Nanobody design against a Hyphomicrobiales SDR family oxidoreductase

The target was an SDR family NAD(P)-dependent oxidoreductase from Hyphomicrobiales, possibly one domain of it: MTMAGRLNGKSSIVTGAATGIGEAIAHKFAREGAKVIVAGLPADPVEDVVHAIRARGGVAEPFLGDVADEVDAQACIALAIDAFGRLDILIN

The starting nanobody, numbered sequentially along its chain, was: QVQLVESGGGLVRTGGSLRLSCAASGSFSGMYSAKWYRQAPGLQREWIATIGYLGDTRYASSVEGRFTGSRENEETVYLYLNNLEPEDTAVYYCEVLIIRRGRYYWGQGTQVTVSS

Modelled complex:
Amino acid sequence: MTMAGRLNGKSSIVTGAATGIGEAIAHKFAREGAKVIVAGLPADPVEDVVHAIRARGGVAEPFLGDVADEVDAQACIALAIDAFGRLDILIN
Amino acid sequence: QVQLVESGGGLVRTGGSLRLSCAASGSFSGMYSAKWYRQAPGLQREWIATIGYLGDTRYASSVEGRFTGSRENEETVYLYLNNLEPEDTAVYYCEVLIIRRGRYYWGQGTQVTVSS
């Protein structure tokens, strides 16, 4: 029996997830079974990361906004709840 | 394809009122938040109002007490402009974050002109 990923069934938001350490975290979470909101600025390659996660069988949705803005941060949380039903993990 | 259309602009005298609206051609499809900006000739675009998806509002100090933003439904956002002054002359833009899509959409703007 294959052990389920350590985050199976968890819902997450990863900010700054289009590049660097954030991107690596988003991929790792998806490999461990988490559903991932890939959050970044509109100019960042957010959708490329989402596409890569989905191509490997993971679950991800993009958020293109500025999470330093309170309304955008609230909208990002609302997206996680609307798309995944819950929010368990927030990575800044 | 989502397109936003602002309307309700026009020519009005000092002290007058207008109601701007911002509507999606393909519906907002659920939860959304909106921001209003304006751009006077030769000036930078200025943020003036935010309407959150829970109905909470914030305003720039230049318009607070005179302008009111509201959400009517899944398709339309309003901005009520009261006690207009010539310095309020600008093109007004809405920007809507459609939460399920995770991104912002912009309209092309509606002109407001306030005569003395």
């Amino acid at each position: 029996m294959t052990m389920a990923g350590r985050l199976n069934g968890k819902s997450s938001i990863v900010t700054g997830a289009a590049t660097g350490i954030g991107e690596a975290i988003a991929h790792k979470f998806a490999r461990e079974g988490a559903k991932v909101i890939v959050a970044g600025l509109p100019a960042d390659p957010v959708e490329d990361v989402v596409h890569a996660i989905r191509a490997r069988g993971g679950v991800a949705e993009p958020f293109l906004g500025d999470v330093a803005d309170e309304v955008d941060a609230q909208a990002c949380i609302a997206l996680a709840i609307d798309a995944f039903g819950r929010l368990d993990i927030l990575i800044n | 394809q989502v397109q936003l259309v602002e309307s309700g602009g026009g020519l009005v005298r000092t002290g007058g009122s207008l109601r701007l609206s911002c509507a999606a051609s393909g519906s907002f499809s659920g939860m959304y938040s909106a921001k209003w900006y304006r751009q006077a000739p030769g000036l930078q675009r200025e943020w003036i109002a935010t309407i959150g998806y829970l109905g909470d509002t914030r305003y720039a100090s230049s318009v607070e007490g005179r302008f009111t933003g509201s959400r009517e439904n899944e398709e339309t956002v309003y901005l009520y402009l009261n006690n207009l002054e010539p310095e309020d002359t600008a093109v007004y833009y809405c920007e809507v974050l459609i939460i399920r899509r995770g991104r912002y959409y912009w309209g092309q703007g509606t002109q407001v002109t306030v005569s003395s």

All structures and binding effects described here came from computational prediction, and none from a laboratory experiment.

The first mutant was L97P, in the binder's CDR3, where Leu97 packed against the target's Phe63 and Ala75. It was predicted to bind far less strongly than the starting design, which remained the reference, or best design so far. No reliable pose emerged. Proline restricts the backbone and lacks an amide hydrogen, so it may have distorted the loop as well as withdrawing leucine's contacts.

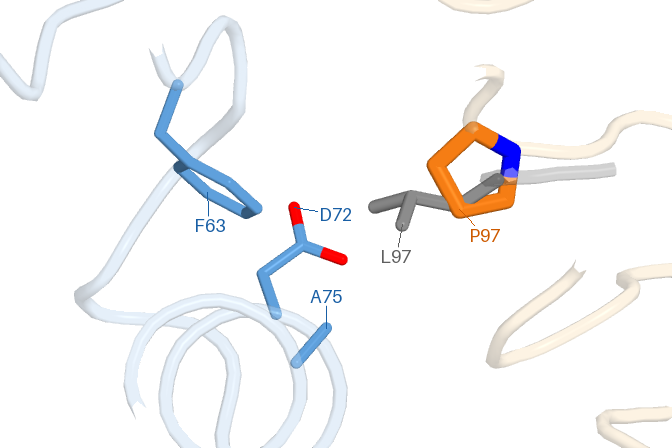
L97P overlaid on the reference pose near Phe63, Asp72 and Ala75, with the old side chain gray, the new one orange and target residues blue. The close-ups each come from a single predicted structure, whose polar contacts are dashed; the text goes by what most predictions agree on, which may be fewer bonds.

Y53H changed a CDR2 tyrosine that lay against Gln74 and Ala78 on a target helix. The predicted effect was highly unfavorable, and the binder could not be placed with confidence. Histidine's smaller, more polar ring probably covered this patch less well.

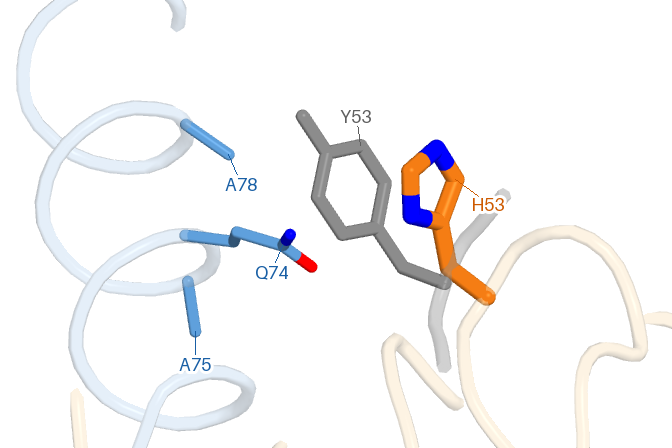
Y53H beside the target's Gln74, Ala75 and Ala78.

S33A removed the hydroxyl from a CDR1 serine that only grazed the target's Val71. Modelled binding roughly paralleled the reference, and the change was not kept. Alanine made the same marginal contact, while the binder's Thr50 stopped packing on Val71. Neither that packing nor the hydroxyl seemed to matter much.

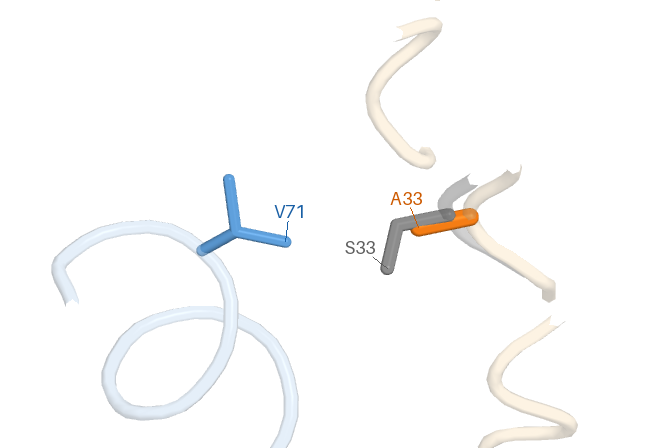
S33A beside the target's Val71.

M31K replaced a CDR1 methionine that rested on the target's Ala78 and Asp82. It made predicted binding stronger, and the mutant became the reference. Lys31 gave up Ala78 but still packed on Asp82 and added a salt bridge to it, while the binder's Arg100 lost its own bridge to that aspartate. Lysine probably suited the site because it offers both a long aliphatic chain and a complementary charge.

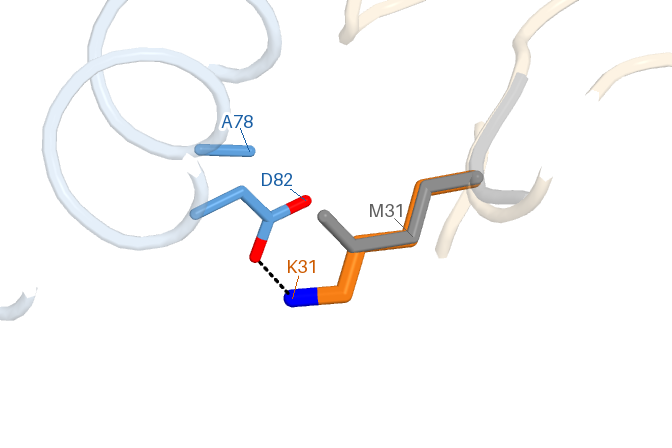
M31K with the target's Ala78 and Asp82.

L97E put an acid in place of the leucine touching the target's Phe63 and Ala75. Predicted recognition was much poorer than in the reference, with no dependable pose. Burying a carboxylate against nonpolar residues is costly, and the target's nearby Asp72 may have repelled it too.

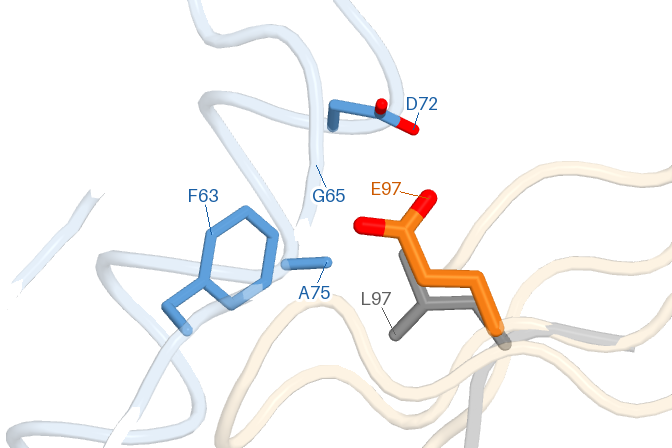
L97E overlaid on the reference pose near the target's Phe63, Gly65, Asp72 and Ala75.

K31I exchanged the lysine paired with the target's Asp82 for a branched hydrophobic residue. The change severely compromised predicted affinity and left the binding mode uncertain. Lost charge was unlikely to be the whole explanation, since neutral methionine had supported a pose here. Isoleucine's shorter, stiffer shape probably also fitted badly.

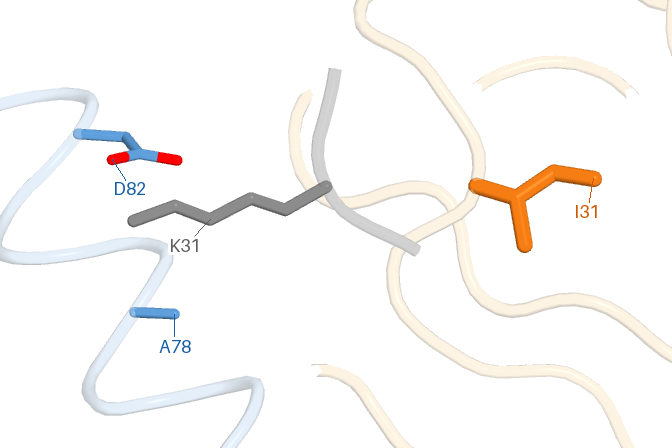
K31I overlaid on the reference pose near the target's Ala78 and Asp82.

R103I changed a CDR3 arginine that formed a salt bridge with the target's Glu47 and packed on Leu64. The mutant was expected to bind far less strongly. Ile103 found no steady partner, and the pose shifted. The binder's Tyr53 moved from Gln74 and Ala78 to Ala75, and its Leu97 left Phe63. New contacts from Thr50 to the target's Asp69 and from Asp56 to its Val71 did not compensate, suggesting that the arginine had helped fix the binder's orientation.

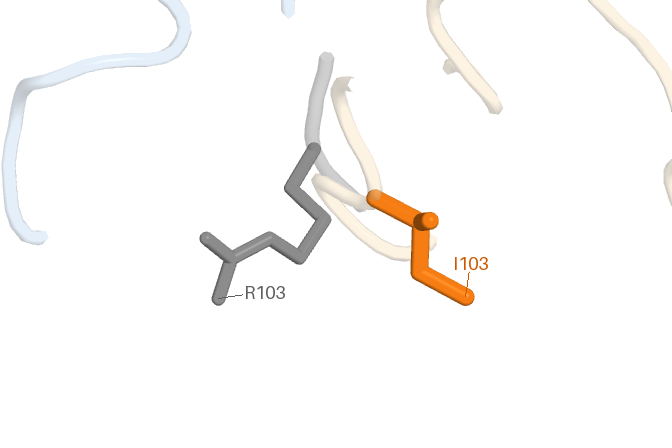
R103I, with the earlier binder overlaid on the mutant's pose and no target residue close enough to draw.

K35I replaced a CDR1 lysine that formed a salt bridge with Asp69 in a target loop. The modelled effect was strongly unfavorable, and no credible complex was found. Isoleucine probably left the acidic patch of Asp69 and Asp72 without a key countercharge.

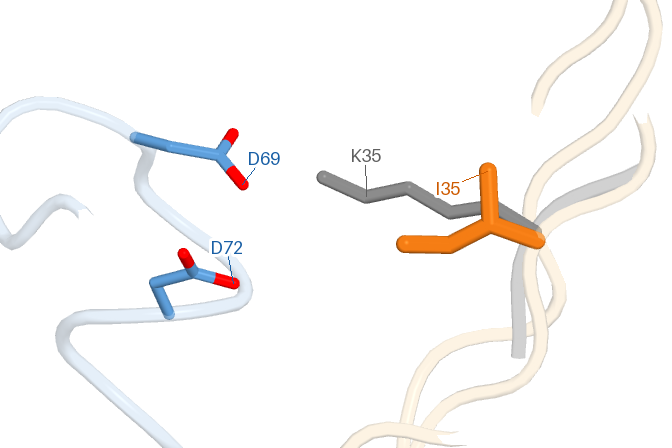
K35I overlaid on the reference pose near the target's Asp69 and Asp72.

R100E reversed the charge of a CDR3 arginine that by now merely brushed the target's Leu79. Predicted binding fell far short of the reference, without a well-defined pose. So light a contact did not explain the loss. The new negative charge may have been repelled by the target's Asp82, the arginine's former partner.

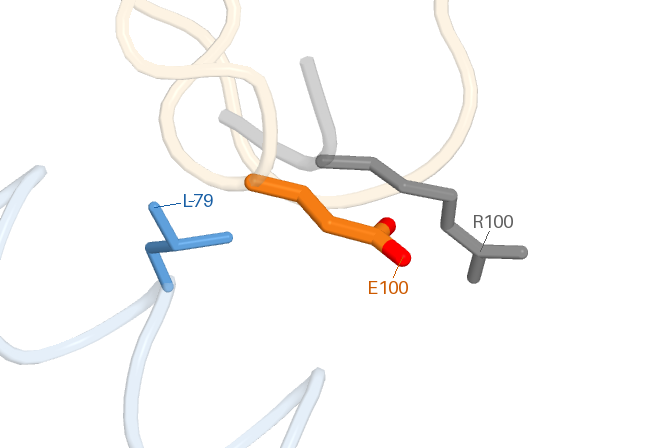
R100E overlaid on the reference pose near the target's Leu79.

R103K kept the positive charge at the position that engaged the target's Glu47 and Leu64. It made predicted binding much weaker, and the model settled on no convincing arrangement. Taken with the isoleucine mutant, this suggested that the site needed arginine's reach and flat guanidinium group, with its several hydrogen bond donors, beyond charge alone.

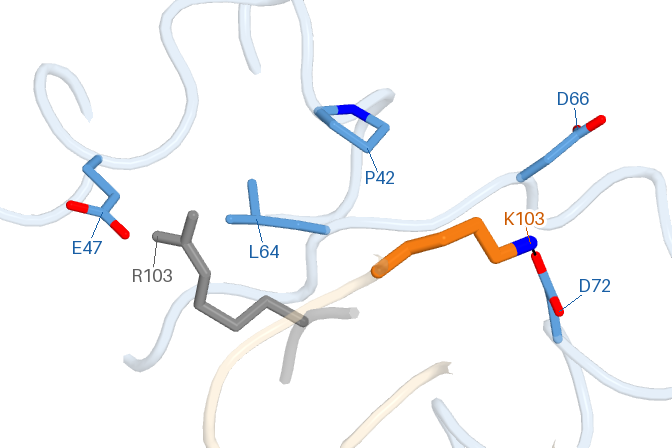
R103K with the target's Pro42, Glu47, Leu64, Asp66 and Asp72.

G102Y added a large ring to a CDR3 glycine whose backbone hydrogen-bonded to the backbone of Leu64 in a target strand. Computed recognition was far poorer than in the reference, and the placement was unreliable. Tyrosine may have crowded the strand or disfavored a backbone conformation that glycine adopts easily.

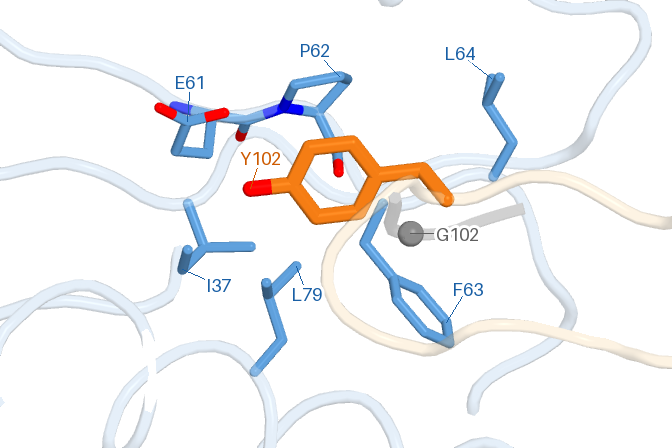
G102Y overlaid on the reference pose among target residues including Pro62, Phe63, Leu64 and Leu79.

Y104I replaced a CDR3 tyrosine that both packed against the target's Asp72 and hydrogen-bonded to it. Predicted affinity was badly compromised, with no trustworthy pose. Isoleucine has neither a polar group nor a broad ring, and the mutant could not show which loss mattered more.

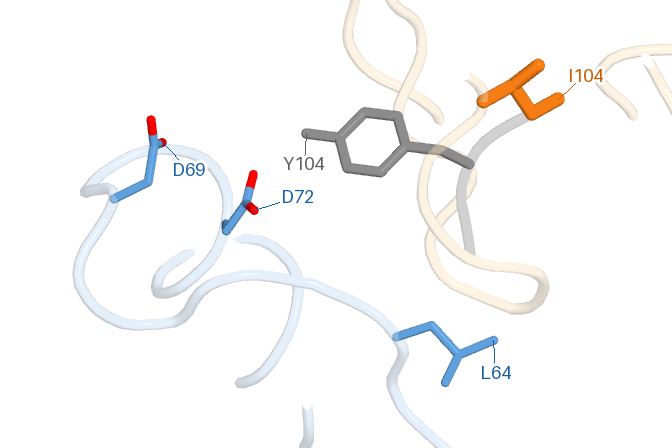
Y104I with the target's Leu64, Asp69 and Asp72.

L97F offered the target's Phe63 and Ala75 an aromatic ring in place of leucine. The mutant was predicted to bind far less strongly and could not be confidently positioned. The ring was probably too bulky and rigid for the space, despite being hydrophobic.

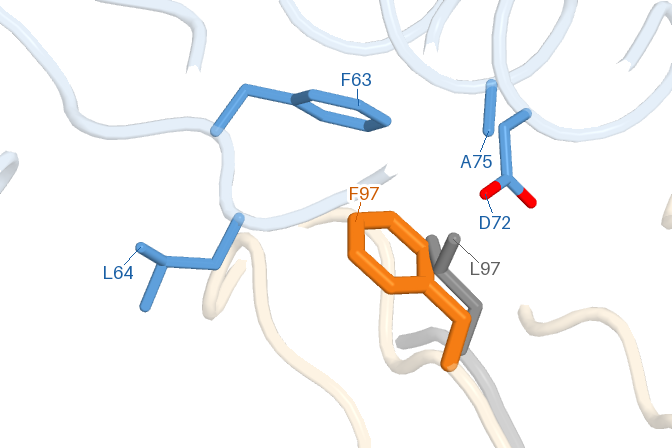
L97F with the target's Phe63, Leu64, Asp72 and Ala75.

L97I swapped the same leucine, on Phe63 and Ala75, for its isomer. The predicted effect was unfavorable, though less so than for the earlier changes here. The pose shifted, and Ile97 packed on the target's Pro42 and Leu64 instead. The binder's Ile99 lost Ala75 and Ala78, its Tyr53 traded Gln74 for Ala75, and its Thr50 gained contacts with Asp69. Branching next to the backbone apparently fitted the original site poorly.

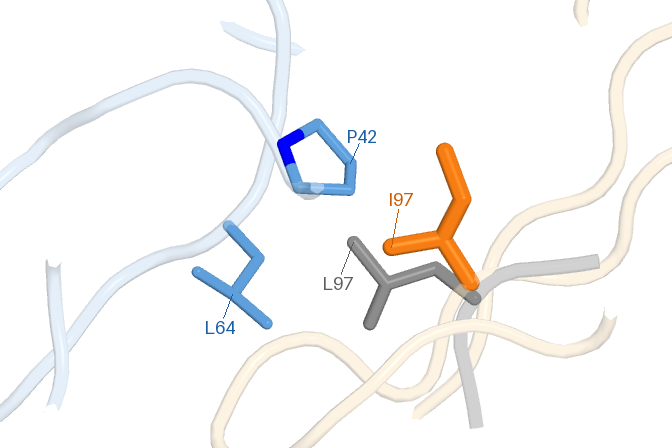
L97I near the target's Pro42 and Leu64, with the earlier binder overlaid on the mutant's pose.

L97M put an unbranched, sulfur-containing side chain where leucine met the target's Phe63 and Ala75. Its modelled binding outperformed the reference, and it became the new reference, retaining Lys31. Met97 packed on Phe63 but no longer on Ala75, so added contacts did not explain the gain. A flexible nonpolar chain may have settled against the ring with less strain than the branched or bulky alternatives.

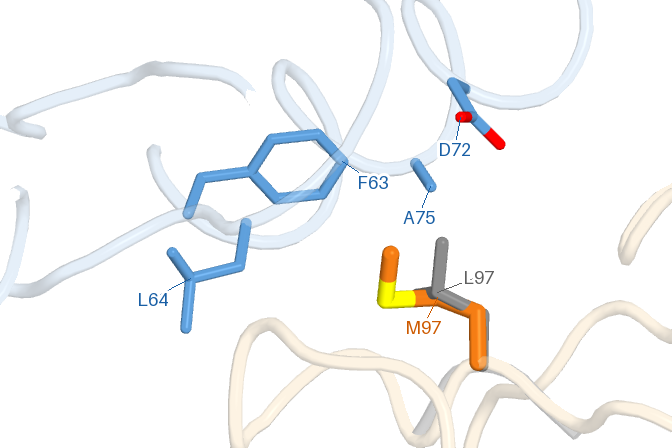
L97M with the target's Phe63, Leu64, Asp72 and Ala75.

R100S shortened the binder arginine that skimmed the target's Leu79. It made predicted binding about no different and was not carried forward. Serine kept the faint contact. The positive charge thus looked dispensable with Lys31 present, and the earlier R100E loss more likely came from introducing an acid.

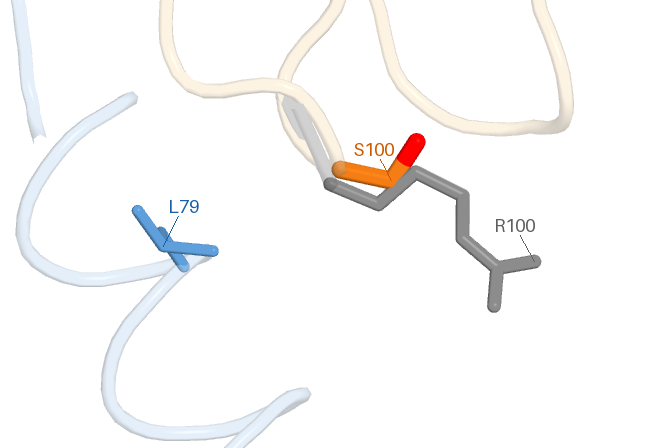
R100S beside the target's Leu79.

R101K changed a CDR3 arginine that had only glancing contact with the target's Pro62. Predicted recognition was about equal to that of the reference, which stayed as it was. Lysine touched Pro62 just as lightly, consistent with a peripheral position where either basic residue would serve.

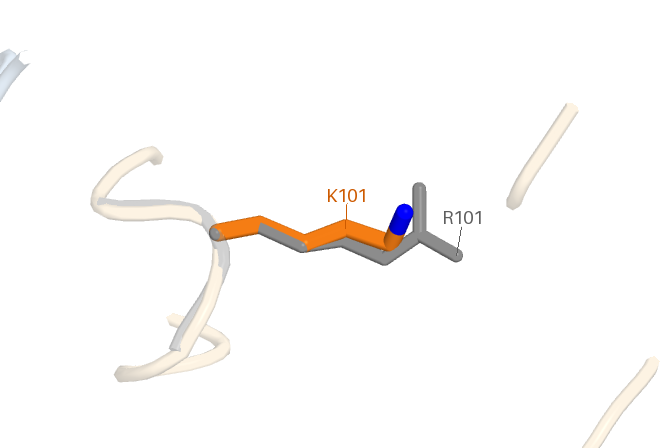
R101K, with no target residue close enough to draw.

The best design overall was M31K/L97M, which had a confidently modelled interface and was predicted to bind far better than the start: QVQLVESGGGLVRTGGSLRLSCAASGSFSGKYSAKWYRQAPGLQREWIATIGYLGDTRYASSVEGRFTGSRENEETVYLYLNNLEPEDTAVYYCEVMIIRRGRYYWGQGTQVTVSS

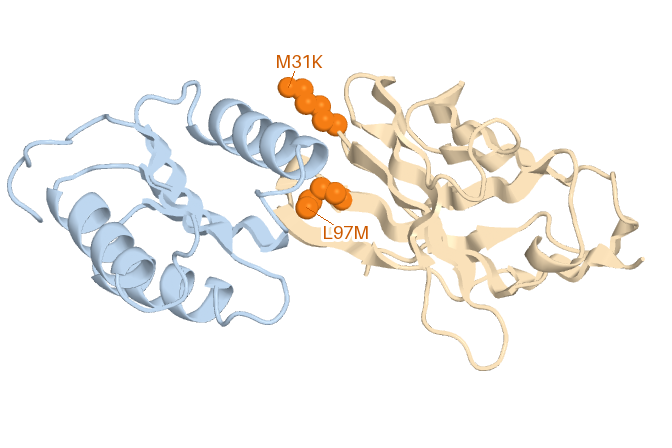
The final complex, with the target pale blue, the binder pale orange and the changed side chains, Lys31 and Met97, as orange spheres.

The predictions favored a binder that met the target's acids with specific partners. Lys31 paired with the target's Asp82, Lys35 with Asp69 and Asp72, and Arg103 with Glu47, while Tyr104 packed on and hydrogen-bonded to Asp72. The binder's Arg58 also bridged to Asp69 in the final model, though it was never varied.

The target's nonpolar surface called for a close match in shape: flexible Met97 against Phe63, Tyr53 over Gln74 and Ala78, and glycine at 102 for the backbone bond to Leu64. Ile99 on Ala75, Ala78 and Leu79, and Thr50 on Val71, completed the packing but went untested.

The predictions argued against isoleucine at binder positions 31, 35, 103 and 104, against proline, glutamate, phenylalanine or isoleucine at 97, and against bulk at 102 or an acid at 100. Even histidine at 53 and lysine at 103 were heavily disfavored. The only room for neutral changes appeared at the edges, where Ala33, Ser100 and Lys101 were each tolerated.